The target is ribosome silencing factor from Acinetobacter, possibly a single domain of it. The site spans β-strands, loop residues and a largely hydrophobic helical face, and the binder is a nanobody.

Target sequence: MQAITKKQLLELVNAEVDKLIEDDETLVISDVKQEGHIFVFYADDLLNNPERIILAQEIIEKVEPLFRGKYILID

Starting nanobody: QVQLAESGGGLVQPGGSLRLSCSASGGNFGSLNMGWYRQAPGKQRELVASIGNAGSGKTNYADSVKGRFTISRDNVEKRVYLEMNNLKPEDTAVYYCNAYRGLVAYWGQGTQVTVSS

The two are predicted to dock like this:
Amino acid sequence: MQAITKKQLLELVNAEVDKLIEDDETLVISDVKQEGHIFVFYADDLLNNPERIILAQEIIEKVEPLFRGKYILID
Amino acid sequence: QVQLAESGGGLVQPGGSLRLSCSASGGNFGSLNMGWYRQAPGKQRELVASIGNAGSGKTNYADSVKGRFTISRDNVEKRVYLEMNNLKPEDTAVYYCNAYRGLVAYWGQGTQVTVSS
């Protein structure tokens, strides 16, 4: 398992998210916490916009598995 | 792993009432934001109501249900409720219980609500 900072992981995650979103949509993953061997990602720009949460959840279901079990957060 | 089970759906006449219940097991219930979504045939799943985790409790409602539907949670029994009053034919849909923390989401199997004469 490779050590990684939040900043580094979020850069990698957002690069993957950008591959999946439509050109007229925006989604920025703004925080992460490690819970056991999975990552829980957050997007602060969705706090007051619950109808966009389903889209974000669908995208993260595709993205998080690319990282789980490969990295450990050091911060 | 959080598991969600919905109940309380059924057939009701316009103007009637139903109470949906969602039981949650596994995980830390207090940390979960909870909600109800619905999907009618040929339409996308849409938010009906949401309620924040135990510390927040903040509620949101779709404009189409404000004043008619009420979401609540029971943190002791690990349940979320949707009280639906003054039901209309356009409320006909499969209703899904949702729980999430961050962007990690859990869904129930759904319960059918049909509003028809």

All structures and changes in binding described here come from computation, with nothing measured. Numbering runs sequentially along each chain, following no antibody scheme. Each variant is built on the reference, the best design so far.

Q: How does S31D/K58I, in CDR1 and CDR2, compare with the starting nanobody?

A: Predicted binding is stronger, and this becomes the reference. Neither position touches the target steadily before or after, so the contacts do not explain the gain.

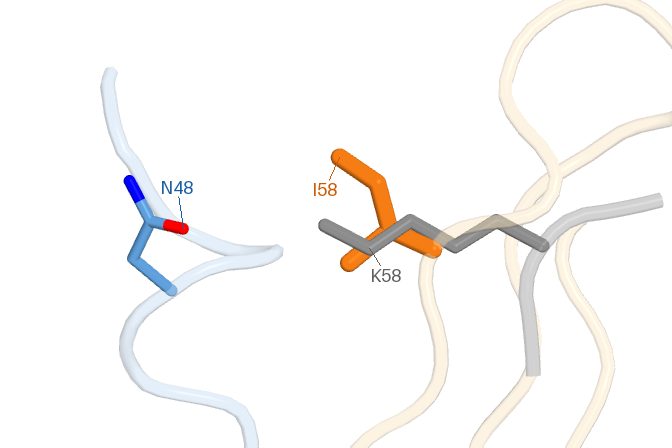
K58I near target Asn48, with the old side chain gray, the new one orange and the target blue. Here and below, any dashes link polar atoms that lie close in one sampled model; the text goes by what most predictions agree on, which may be fewer bonds.

Q: What does R101S/V104T do in CDR3?

A: Predicted affinity is essentially unchanged, and the reference stays. Binder Arg101 gives up its salt bridge to target Glu35, and Thr104 only grazes target Val40, against which valine packed. Neither interaction appears indispensable here.

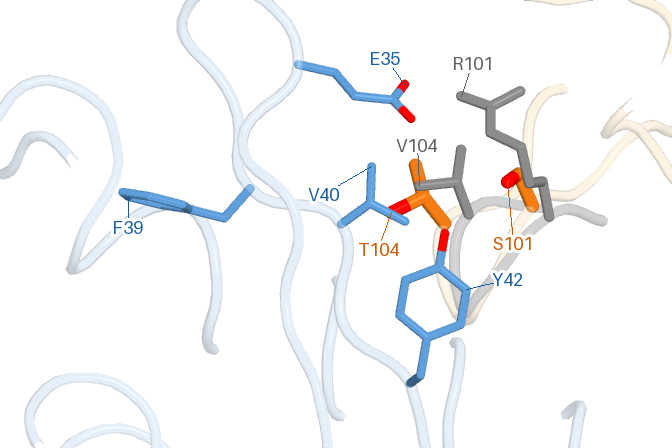
R101S/V104T with target Glu35, Phe39, Val40 and Tyr42.

Q: What about Y100V/G102I, also in CDR3?

A: The pair is expected to reduce affinity greatly, and no reliable complex emerges. Binder Tyr100 had rested on target Ile53, while Gly102 skimmed target Val40, Phe41 and Tyr42. Losing the ring or crowding the strand could be responsible.

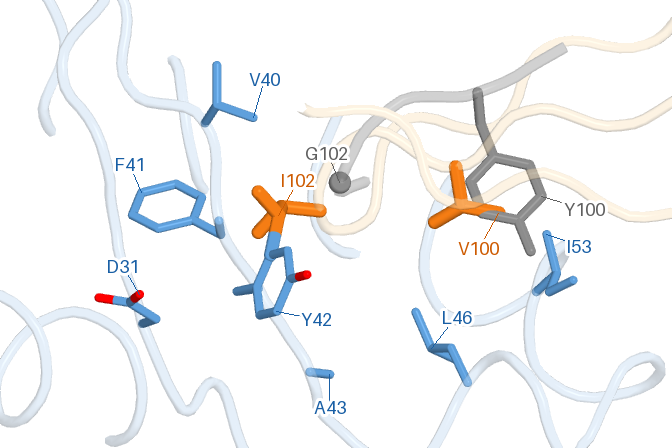
Y100V/G102I with target Val40, Phe41, Tyr42 and Ile53.

Q: How does N33Y/L103I, in CDR1 and CDR3, fare?

A: Predicted binding is much weaker, with no dependable placement. Binder Asn33 had no steady contact, but Leu103 hydrogen-bonded backbone to backbone with target Phe41 and nestled against Phe41, Ala56 and Ile60. Isoleucine's shape may fit poorly there, though the new tyrosine could also contribute.

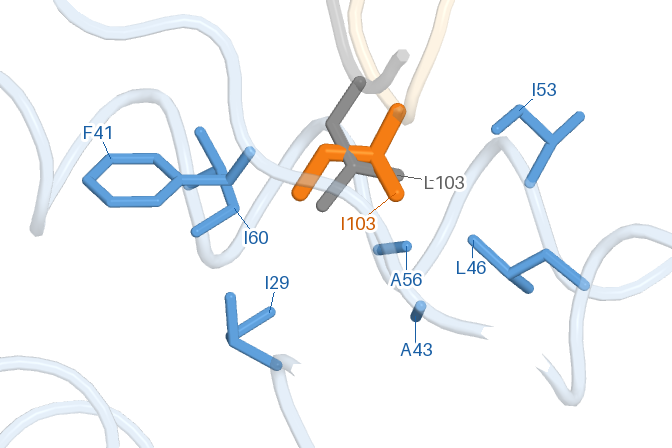
L103I among target Phe41, Ala56 and Ile60.

Q: What follows from S50A/A105L, in CDR2 and CDR3?

A: These substitutions are expected to enhance affinity, and both enter the reference. Binder Leu105 keeps alanine's contact with target Gln57 and also reaches Ile53. Binder Ala50 brushes target Leu47, which now also meets binder Ile58 and Tyr100. Broader hydrophobic contact is a plausible cause, although neither substitution is tested alone.

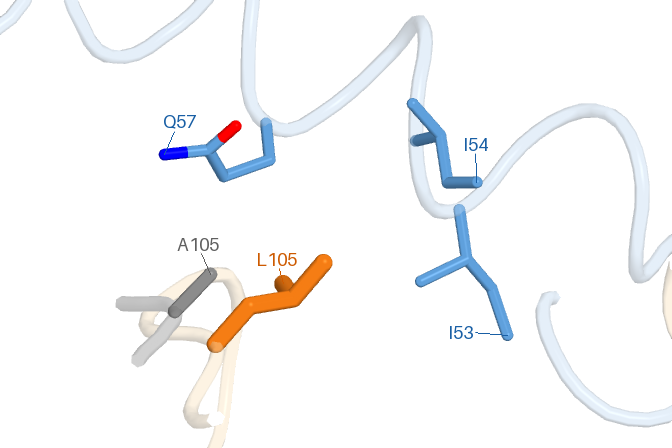
A105L beside target Ile53, Ile54 and Gln57.

Q: How does I58V/Y100V/L103F, across CDR2 and CDR3, compare?

A: Predicted affinity falls sharply, and the binding mode becomes uncertain. All three binder residues had supplied packing: Ile58 on target Leu47, Tyr100 on target Leu47 and Ile53, and Leu103 between strand and helix. Shrinking two while enlarging the third may spoil the fit.

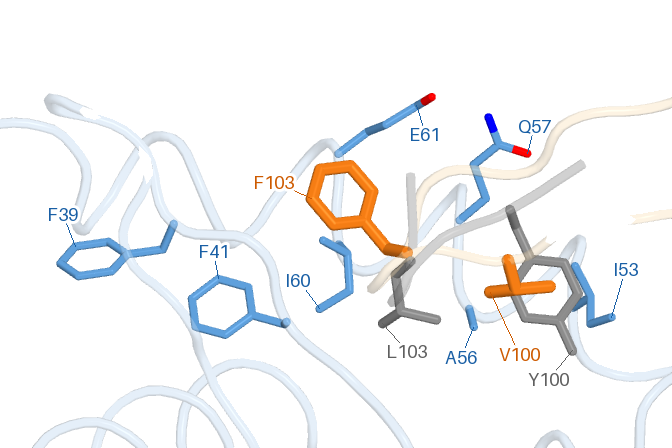
Y100V/L103F with target Phe41, Ile53, Ala56 and Ile60.

Q: What is the effect of G52V/L105E, in the same two loops?

A: Binding is predicted to be far weaker, without a trustworthy structure. Binder Leu105 had lain against target Ile53 and Gln57, where burying a charge is probably costly. Valine also adds bulk where binder Gly52 grazed target Leu47.

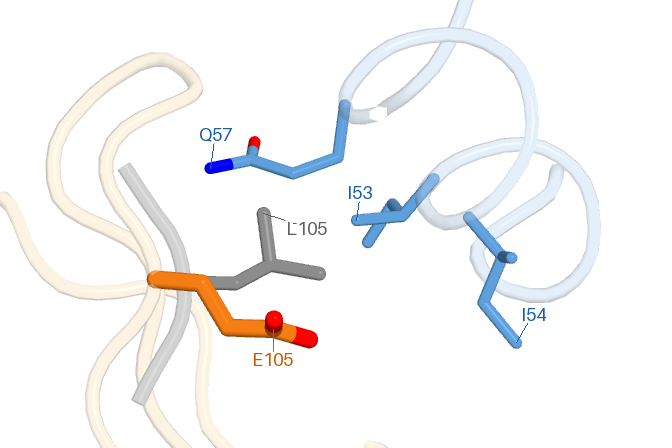
L105E beside target Ile53, Ile54 and Gln57.

Q: What happens with N33I/G52M/V104L, one substitution per CDR?

A: A large loss of affinity is expected, and the nanobody cannot be placed reliably. Binder Asn33 had packed against target Leu47 with Gly52 close by, and binder Val104 against target Val40. Larger side chains may crowd either patch.

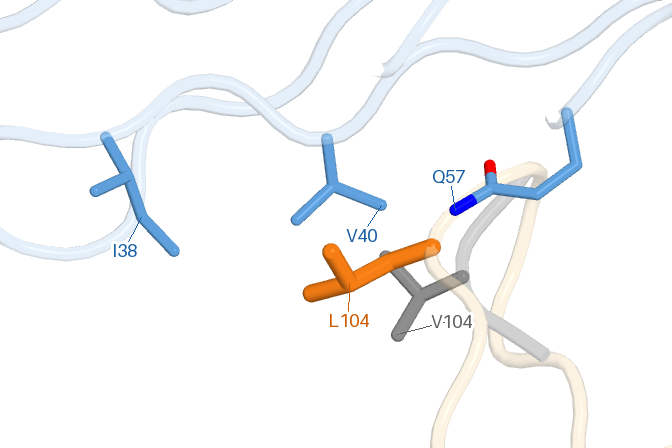
V104L with target Ile38, Val40 and Gln57.

Q: And G52D/L103Y, in CDR2 and CDR3?

A: Predicted binding is much weaker, with no convincing complex. Aspartate brings charge to a position near target Leu47, while tyrosine puts a large, polar-tipped ring where leucine met target Phe41, Ala56 and Ile60. Either could be a mismatch for these nonpolar surfaces.

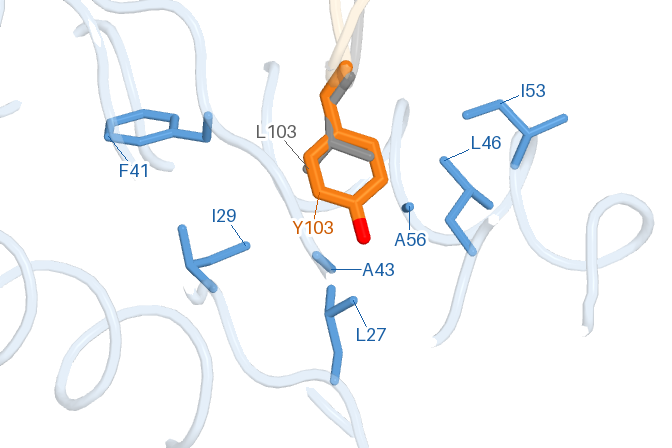
L103Y among target Ile29, Phe41, Leu46 and Ala56.

Q: How does L103V/V104H/L105A, three neighbours in CDR3, fare?

A: It is expected to enhance affinity greatly and becomes the reference. Binder Val103 keeps leucine's backbone bond and packing partners, adding target Tyr42 and Ala43. Binder His104 retains target Val40, reaches Phe41 and Ile60, and hydrogen-bonds to the Phe41 backbone. The restored Ala105 still touches target Ile53 and Gln57, and its backbone bonds to Gln57.

Elsewhere, binder Leu47 gains target Glu51, and binder Ala50 and Asn60 gain target Pro50, although binder Tyr100 leaves target Leu47. Smaller residues flanking the histidine may let the nanobody seat more closely, but the three substitutions cannot be separated.

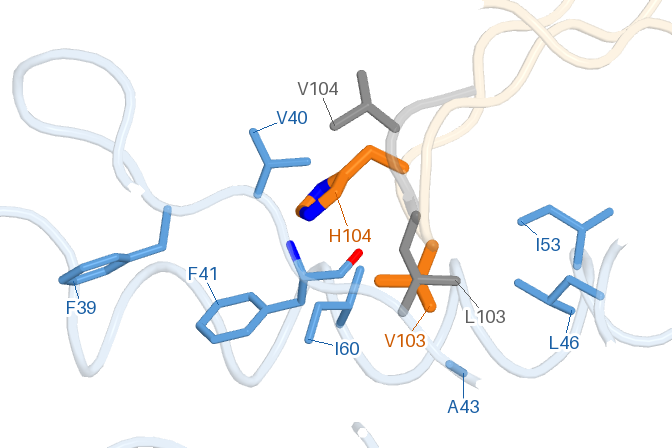
L103V/V104H with target Val40, Phe41, Ala43 and Ile60.

Q: What does N53D/G102S do in CDR2 and CDR3?

A: Predicted affinity drops steeply. Binder Asp53 loses asparagine's faint contact with target Leu47. Ser102 packs against target Tyr42, which glycine only brushed, but binder Arg101 loses target Glu35 and Val40, and binder Ala105 stops packing against target Gln57. A side chain at 102 may shift the loop.

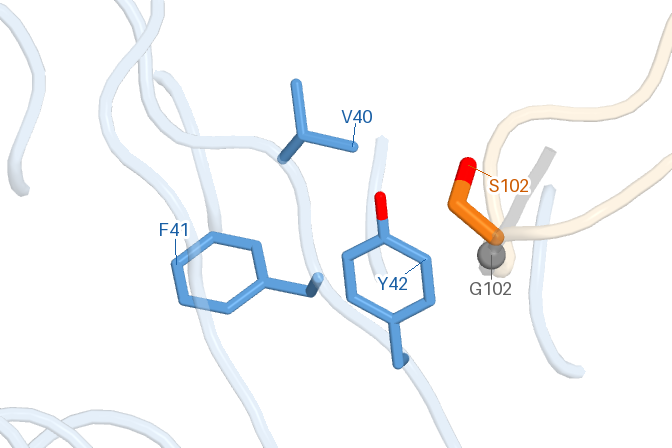
G102S beside target Val40, Phe41 and Tyr42.

Q: How does I58F/V103I/H104Y, in the same loops, compare?

A: Much weaker binding is predicted. Binder Phe58 still meets target Leu47, and Ile103 adds target Leu46. Tyr104, however, loses histidine's packing and its hydrogen bond to target Phe41, while binder Tyr100 loses its bond to the target Leu46 backbone. The extra bulk may prevent close seating.

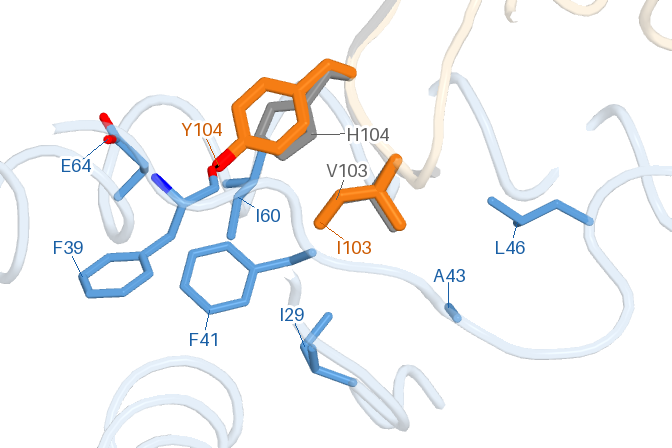
V103I/H104Y with target Phe39, Phe41, Leu46, Ile60 and Glu64.

Q: What comes of N98L/Y100S/A105S in CDR3?

A: This variant is expected to reduce affinity substantially. Binder position 98 remains marginal, but Ser100 loses tyrosine's hold on target Leu46 and Ile53. Ser105 still packs against target Gln57, without alanine's backbone bond or contact with target Ile53. Uncovering this hydrophobic patch probably contributes.

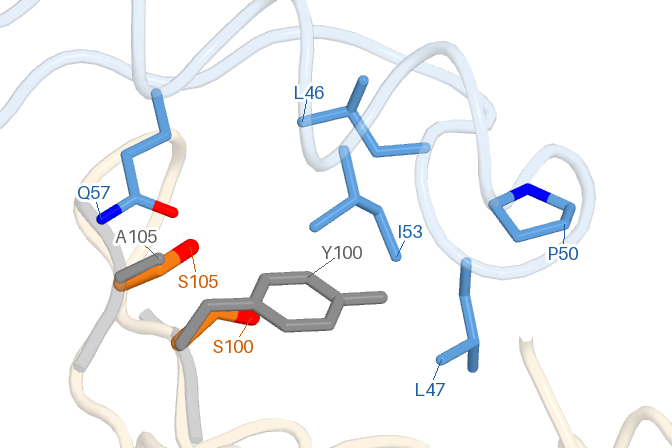
Y100S/A105S with target Leu46, Ile53 and Gln57.

Q: What about I58L/N98H, in CDR2 and CDR3?

A: Predicted binding is far weaker. The local contacts do not explain it: binder Leu58 still meets target Leu47, and His98 still grazes target Ile53. Binder Tyr100 gains a bond to the target Leu47 backbone, but binder Tyr37, Leu47 and Ala50 lose interactions with target Pro50 and Glu51, suggesting a shifted fit.

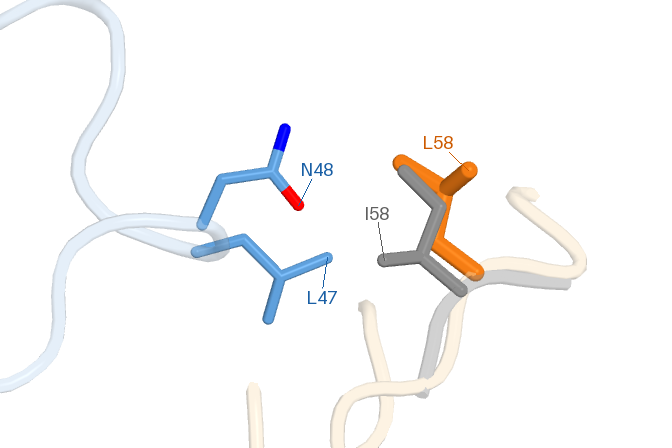
I58L beside target Leu47 and Asn48.

Q: How does Y100M/V103I in CDR3 fare?

A: Affinity is expected to fall considerably. Binder Met100 keeps target Ile53 but loses tyrosine's packing and hydrogen bond with target Leu46. Ile103 keeps its backbone bond while trading target Tyr42 and Ala43 for Leu27 and Leu46. Binder framework residues Tyr37 and Leu47 also lose helix contacts, so the disturbance seems to spread.

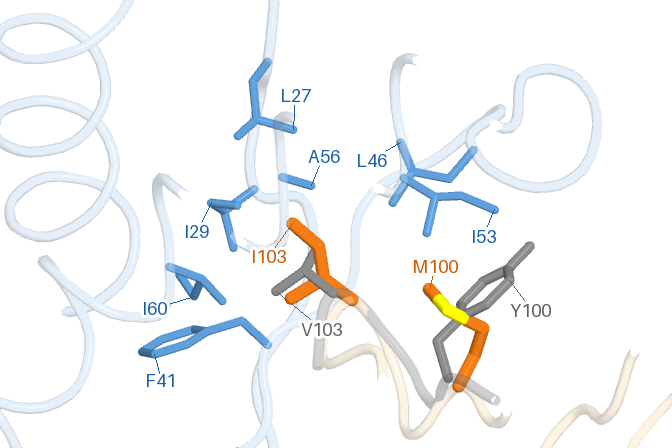
Y100M/V103I with target Leu27, Phe41, Leu46 and Ile53.

Q: What is the effect of N33S/Y100T/G102I, in CDR1 and CDR3?

A: Predicted binding weakens greatly, leaving no reliable arrangement. Binder Asn33 had touched target Leu47, and Tyr100 had held target Leu46 and Ile53. Shorter replacements probably cannot reach as far, and isoleucine may not fit in glycine's place.

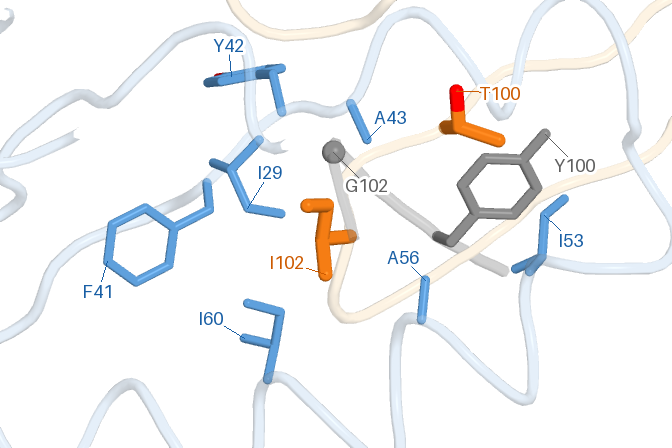
Y100T/G102I with target Phe41, Tyr42 and Ile53.

The best design overall carries S31D/S50A/K58I/L103V/V104H, with position 105 back at alanine. Its interface is modelled with confidence, and its predicted binding is much stronger than the starting nanobody's.

Final sequence: QVQLAESGGGLVQPGGSLRLSCSASGGNFGDLNMGWYRQAPGKQRELVAAIGNAGSGITNYADSVKGRFTISRDNVEKRVYLEMNNLKPEDTAVYYCNAYRGVHAYWGQGTQVTVSS

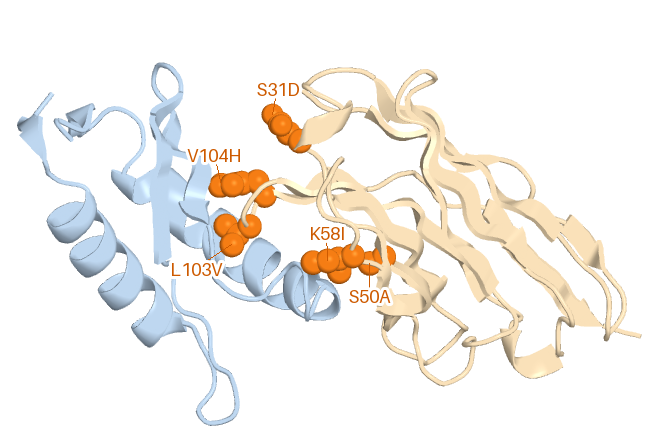
The final complex, with the target pale blue, the binder pale orange and side chains that differ from the start as orange spheres.

The predictions favor a CDR3 that bonds to the backbone of target Phe41 while packing against the neighbouring helix. The preferred combination is a compact hydrophobic Val103, a hydrogen-bonding His104 and a small Ala105, with aromatic Tyr100 spanning target Leu46 and Ile53. Binder Asn33 and Ile58 cover target Leu47, while binder Tyr37, Leu47, Ala50, Asn60 and Trp107 line the helix. The salt bridge from binder Arg101 appears optional.

On the binder, the predictions argue against replacing Tyr100, Gly52 or Gly102, placing isoleucine or an aromatic residue at 103, or putting glutamate at 105. Each caution is an inference from variants with several substitutions.